Engineer: The target is endoribonuclease YbeY from Limosilactobacillus reuteri subsp. reuteri: MDLEIFDQTTAQLPNEQLEMVRDLLQYAAKELSLSENTEMSLTFVNNPEIKKLNAQYRNVDRATDVLSFAAEEAGDETPIIMDPEMAAEIPVNLGDLFISIDKVAEQAKFLGHSVDRELGFLAVHGFLHLNGYDHEEPADEEKMFKLQREILDGYGLTR

The starting nanobody, numbered sequentially rather than by an antibody scheme, is: QVQLVESGGGMVQPGGSLRLSCAASGFAFEYATLSWVRRAPGKGPEWVSTIAGMDDSTSYAESVEGRFTISRDNAKNTLYLQMNSLKPEDTALYYCAKIPGYSSPDGPDYWGQGTQVTVSS

Co-folded model of the target and the binder:
Amino acid sequence: MDLEIFDQTTAQLPNEQLEMVRDLLQYAAKELSLSENTEMSLTFVNNPEIKKLNAQYRNVDRATDVLSFAAEEAGDETPIIMDPEMAAEIPVNLGDLFISIDKVAEQAKFLGHSVDRELGFLAVHGFLHLNGYDHEEPADEEKMFKLQREILDGYGLTR
Amino acid sequence: QVQLVESGGGMVQPGGSLRLSCAASGFAFEYATLSWVRRAPGKGPEWVSTIAGMDDSTSYAESVEGRFTISRDNAKNTLYLQMNSLKPEDTALYYCAKIPGYSSPDGPDYWGQGTQVTVSS
């Protein structure tokens, strides 16, 4: 998976955390059997920046922990039919994630997680949203959280 | 329908112990983040403890850390709060609360009716 990571935080994340998130999301992509030409981005921000994004695109004037912008949110309408060989050469764009490191720190304390563990949870959570998982109904919630736990445990980011 | 029913409260002397229970139904209990919150007479709600969904990581308010233990039994859909070394300032109505989704929003979306704990000499 072609993963671009941008750090727009004031304090900047340590390289070790950036590499952990990169390795974790590459592991998650393999677990979902995504093609090698899959693309996405992840941008780390502080609360003021994610609050602006949330207000602009969700009409919610508050900071949140993660925002996901899926590239393909259209219904079942298929604009172009391509042969399998050409389709395999076109990059699949999942979309973009934004994570607030301020919310990571707050939630890590509340949940009893290390900062690294909470960062991993949010990164996988947002990644699953870009892949069409949600938690709006109890059955969907159970499915998504079970998969999220399996990914985190399989990578070795337990506790 | 989400339901939370607290029990196990009562009167106890300082230094005593109580175990609170919260019977839960109507949601995926194992994956839910659950908290204990208390309301002392004339005061607003005070967060006590949280057990995280998915991995059972725990956290505590400074005022109770080392004395209280949050736990759950997924087979029984029951949340517990073991309270040891109780003090008069622990006197409150104790609520079991469900935190919506994965993240911690602006507060719980469901509360029980509460169970009264009274610590007096």

Analyst: All structures and outcomes here are computed predictions, and none has been measured experimentally.

Engineer: Does T58Y, in CDR2, undermine what the starting binder already does well?

Analyst: No, it is predicted to keep pace. Threonine and tyrosine both only graze target L111 and G112, so the ring adds little, while binder D55 stops packing against target H113. The start remains the incumbent.

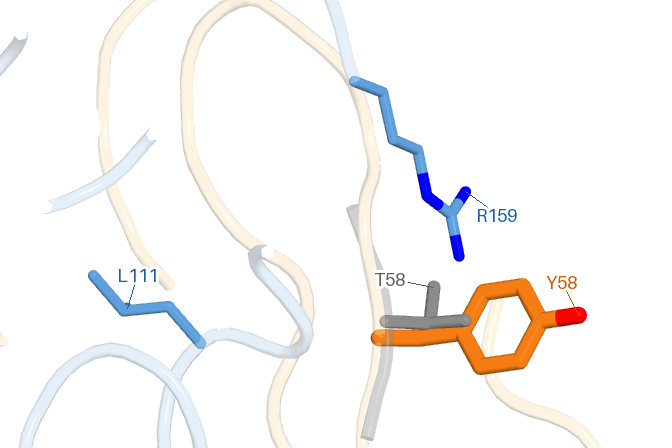
T58Y near target L111 and R159, with the old side chain gray, the new one orange and target residues blue. Dashes in these pictures mark polar contacts in a single prediction; a bond that most other predictions lack is treated as absent in the text.

Engineer: Does the A52L mutant lose predicted affinity?

Analyst: Yes, a great deal. This CDR2 alanine rests against target L111, and with leucine no reliable bound arrangement emerges. I infer that there is too little room for the larger side chain.

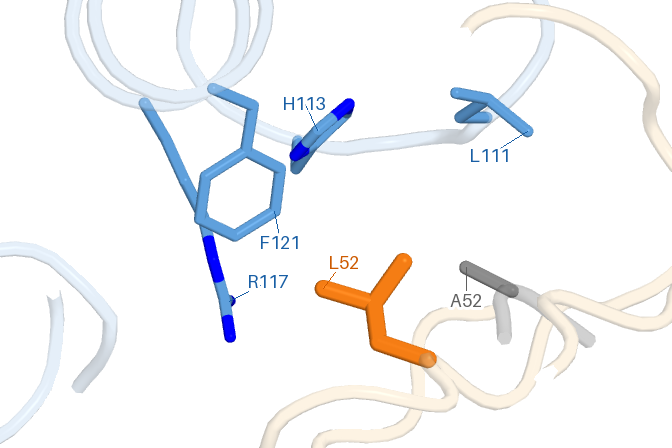
A52L with target L111, H113, R117 and F121.

Engineer: My colleague expects T50W to bind more poorly than the incumbent. Is that so?

Analyst: Yes, far more poorly in the prediction. T50, in CDR2, lies against target F110. The mutant cannot be placed with confidence, perhaps because the bulky indole crowds that contact.

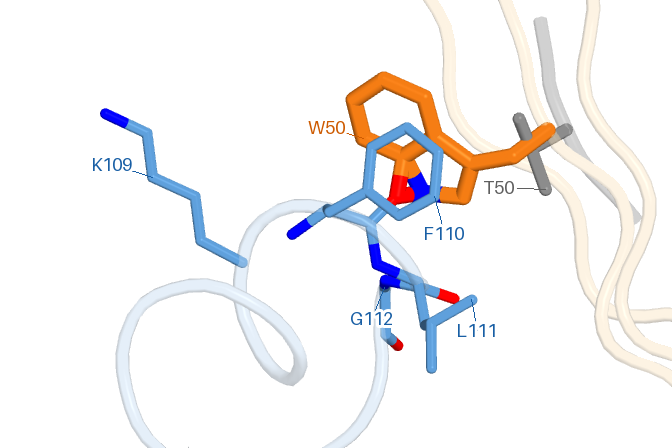
T50W with target K109, F110, L111 and G112.

Engineer: Does S104E represent an improvement?

Analyst: Yes, predicted binding improves, and this becomes the incumbent. The CDR3 serine has no consistent partner, whereas glutamate touches target H135 and hydrogen-bonds to it. The backbone of binder S103 also gains a hydrogen bond to target D65. The longer reach plausibly helps anchor the loop.

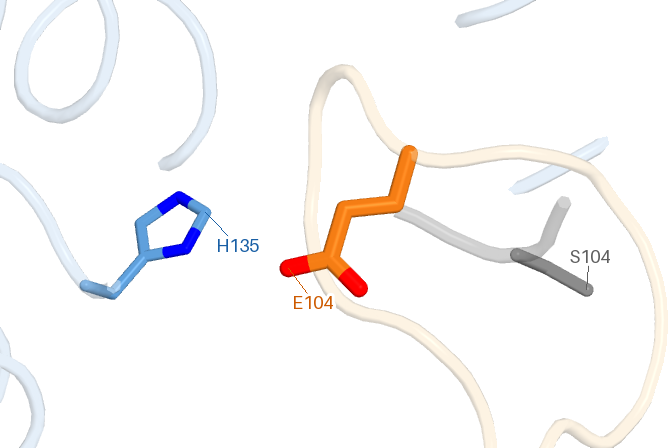
S104E with target H135, the old binder overlaid on the new pose.

Engineer: So if I introduce Y102H, does modelled binding go down?

Analyst: Yes, it drops. This CDR3 tyrosine contacts target D65, E118, F121, L122 and H125, hydrogen-bonding to E118. Histidine keeps that bond and adds one to target Q107, but packs against only F121 and L122. Binder D55 also loses packing against target H113, R117 and F121. The extra bond apparently cannot repay the lost surface.

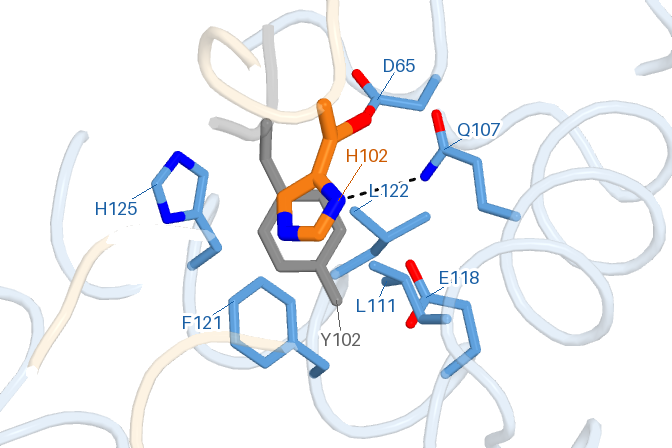
Y102H with target Q107, E118, F121, L122 and H125.

Engineer: With S104E in place, does T50W undermine the incumbent?

Analyst: Yes, it is predicted to undermine it severely. Threonine's contact with target F110 again gives way to an uncertain placement, so the gain in CDR3 does not rescue tryptophan here.

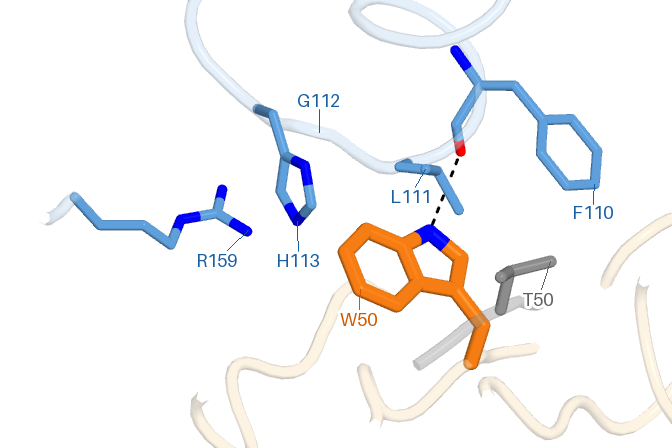
T50W with target F110, L111, G112, H113 and R159.

Engineer: Does the smaller T50A mutant lose computed affinity?

Analyst: Yes, the loss is large, and it too lacks a dependable pose. Alanine removes a hydroxyl and a methyl beside target F110. Since both shrinking and enlarging hurt, threonine's particular shape probably matters.

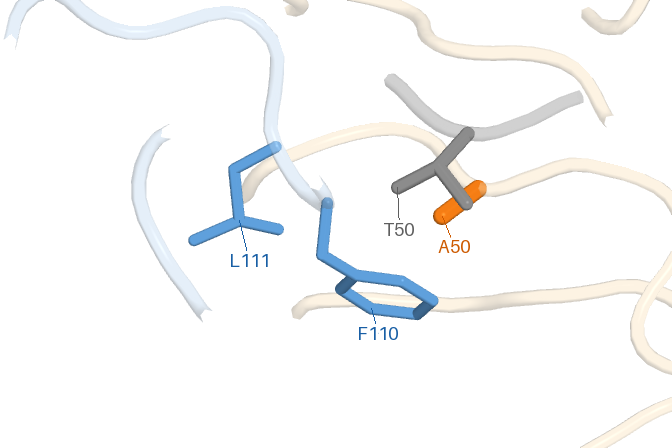
T50A with target F110 and L111.

Engineer: Is T58S a poorer binder, as my colleague predicts?

Analyst: Yes, the prediction agrees. Serine skims target L111 and G112 just as threonine does, so the local contacts don't explain it. Elsewhere, binder S57 gains a hydrogen bond to target R159, but binder M54 loses packing with target Q148, and binder D55 with target R117 and F121. The effect may be indirect, through how CDR2 sits.

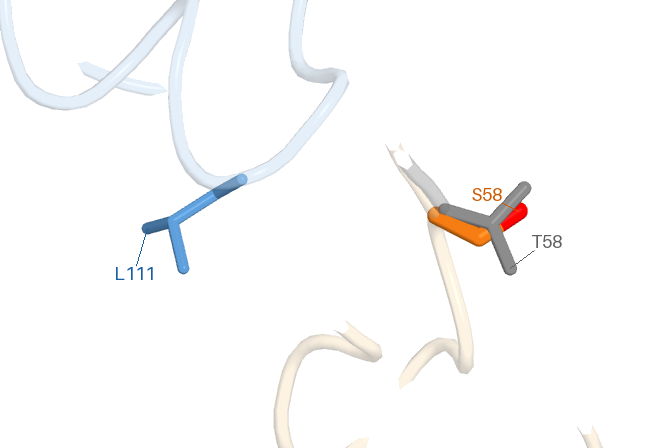
T58S with target L111.

Engineer: Is S103G an improvement?

Analyst: Yes, modelled binding improves, and the edit joins S104E in the incumbent. Either residue bonds to target D65 through its backbone. Binder D55 gains a salt bridge to target R159 while losing contact with target F121. Glycine may let CDR3 take a more comfortable turn.

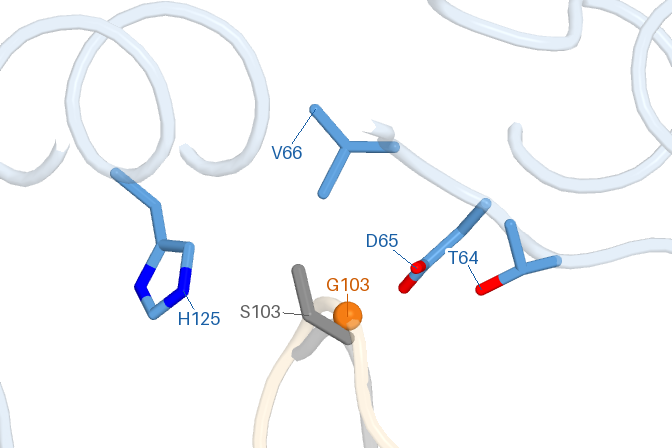
S103G with target T64, D65, V66 and H125.

Engineer: If I introduce S57G, does predicted binding fall?

Analyst: Yes, steeply. In the incumbent, this CDR2 serine sits against target G112 and hydrogen-bonds to target R159. Glycine hardly reaches either, and binder D55 loses its salt bridge to R159. A hydrogen bond from binder E104 to target H135 does not compensate. The hydroxyl seems to organize this polar patch.

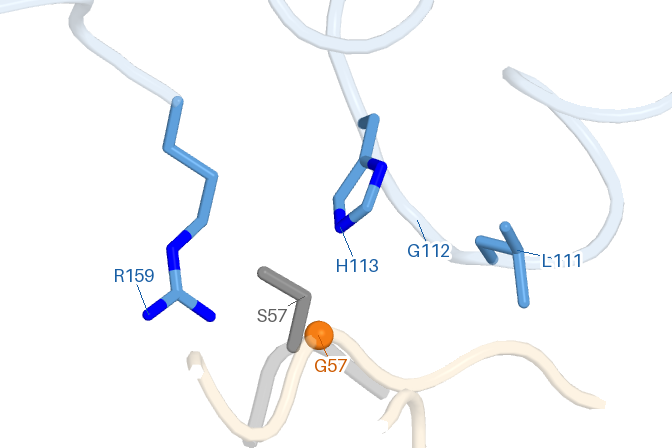
S57G with target L111, G112, H113 and R159.

Engineer: Does A28L, in CDR1, undermine the incumbent's strengths?

Analyst: No, it is predicted to build on them, and is carried forward. Alanine touches target E141 and E142, with a backbone hydrogen bond to E141. Leucine gives up the bond, keeps both contacts and reaches target F145. Binder D55 regains target F121, though binder Y31 loses packing with target E142 and K146, and binder E104 with target H135. Covering the F145 ring with a nonpolar side chain is a likely benefit.

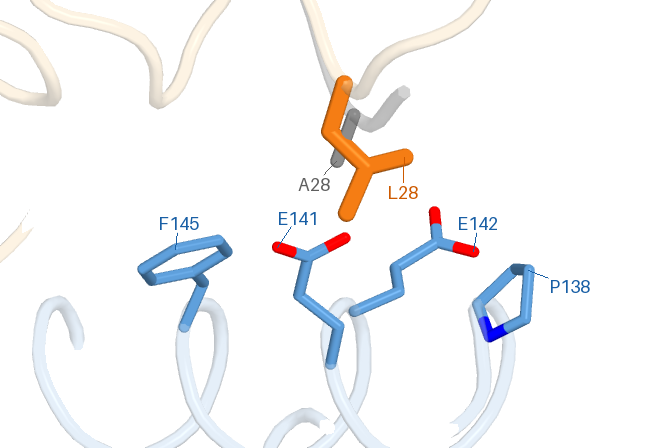
A28L with target P138, E141, E142 and F145.

Engineer: Does the Y102W mutant lose modelled affinity?

Analyst: Yes, heavily. Tryptophan keeps target H125 but leaves E118, F121 and L122 for H135, E141, M144, F145 and Q148, hydrogen-bonding to E141. Binder S57 and E104 gain contacts, yet binder E30 and Y31 lose packing with target R149, and binder T33 with target L111. Alongside the histidine result, this suggests that tyrosine best combines filling its site with bonding to E118.

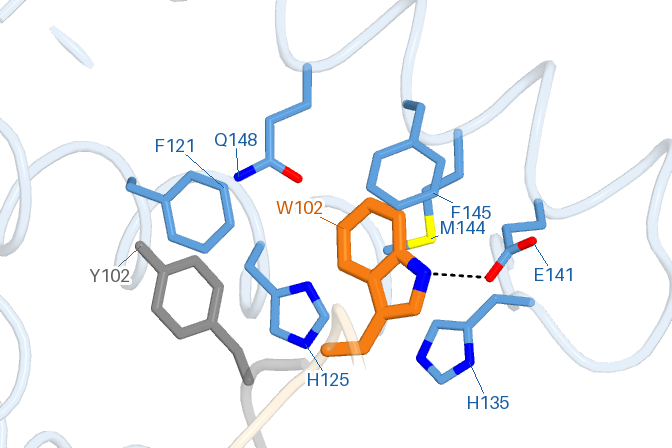
Y102W with target F121, H125, H135, E141, M144, F145 and Q148.

Engineer: My colleague expects G103A to weaken binding. What is your view?

Analyst: The prediction backs your colleague, by a wide margin. The backbone bond to target D65 survives, but binder L28 loses target F145, and binder E30 and Y31 lose packing with target R149. Both alanine and serine trail glycine, so a side chain here may hinder the favored loop shape.

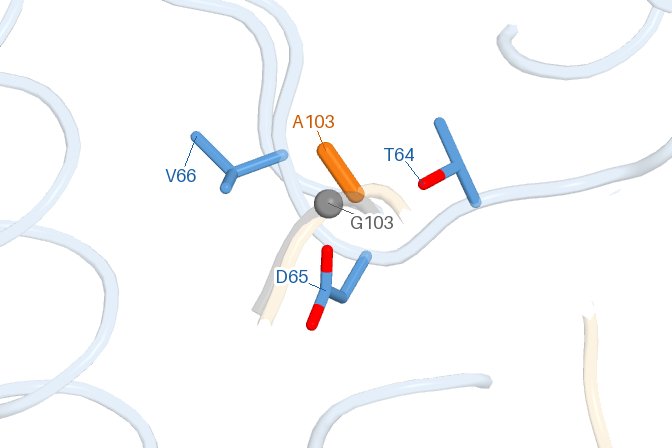
G103A with target T64, D65 and V66.

Engineer: Does P105S improve on the incumbent?

Analyst: No, it is a large predicted regression. This CDR3 proline leans on target R62, while serine finds no stable partner. Packing also disappears between binder E30 and target R149, and binder D55 and target F121. Proline probably supplies both contact surface and loop rigidity.

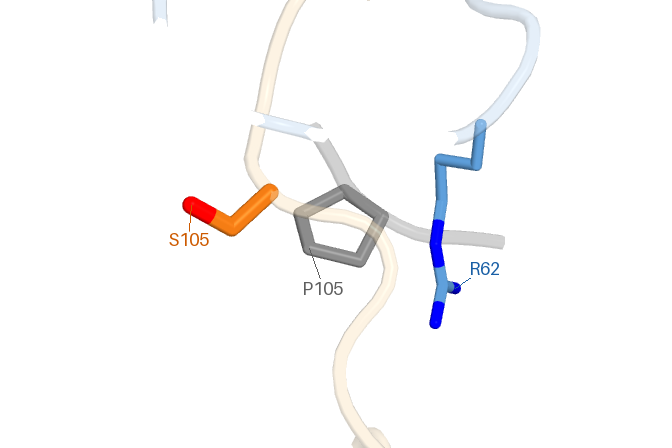
P105S with target R62.

Engineer: So if I introduce T33L, does computed binding go down?

Analyst: Yes, sharply. T33, in CDR1, nestles against target L111, and the mutant has no trustworthy bound pose. Leucine may be too large, though there are no new contacts to confirm that.

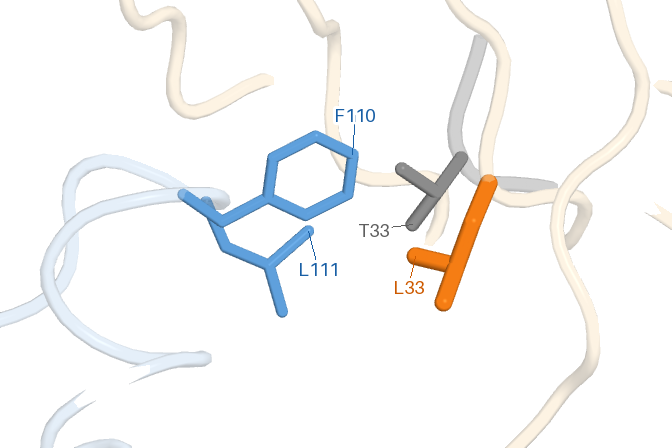
T33L with target F110 and L111.

Engineer: Which design is best overall?

Analyst: The one carrying A28L, S103G and S104E, predicted to bind far better than the start, with a confidently modelled interface: QVQLVESGGGMVQPGGSLRLSCAASGFLFEYATLSWVRRAPGKGPEWVSTIAGMDDSTSYAESVEGRFTISRDNAKNTLYLQMNSLKPEDTALYYCAKIPGYGEPDGPDYWGQGTQVTVSS

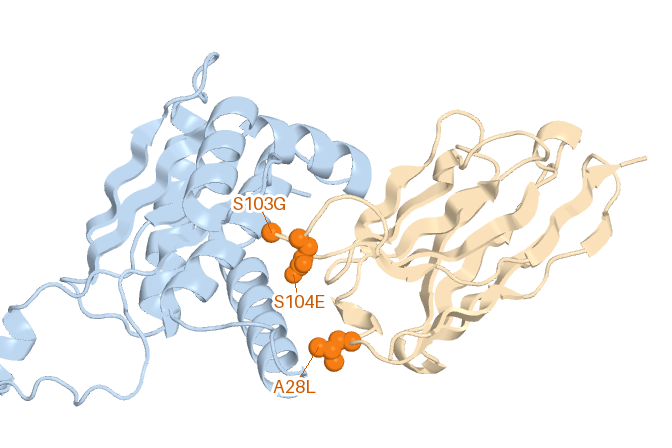
The whole final complex, with the target pale blue, the binder pale orange and side chains that differ from the start as orange spheres.

Engineer: What does this target want from a binder?

Analyst: The predictions favor a close fit around target F110 and L111. Binder W47, T50 and I99 meet F110, with S59 bonding to its backbone, while compact T33 and A52 meet L111. Along the target helices bearing F121, F145 and R149, they favor nonpolar surface from binder L28, Y31 and M54, plus a tyrosine at 102 that also bonds to target E118.

Polar partners complete the site: binder E30, D55 and D106 pair with target R149, R117 and K103 respectively, and binder S57 bonds to target H113 in the final model. In CDR3, the predictions prefer glycine at 103, proline at 105 and glutamate at 104, although its contact with target H135 does not persist.

They disfavor extra bulk at binder 33 and 52, alanine or tryptophan at 50, histidine or tryptophan at 102, and trimming the side chains at 57 and 58.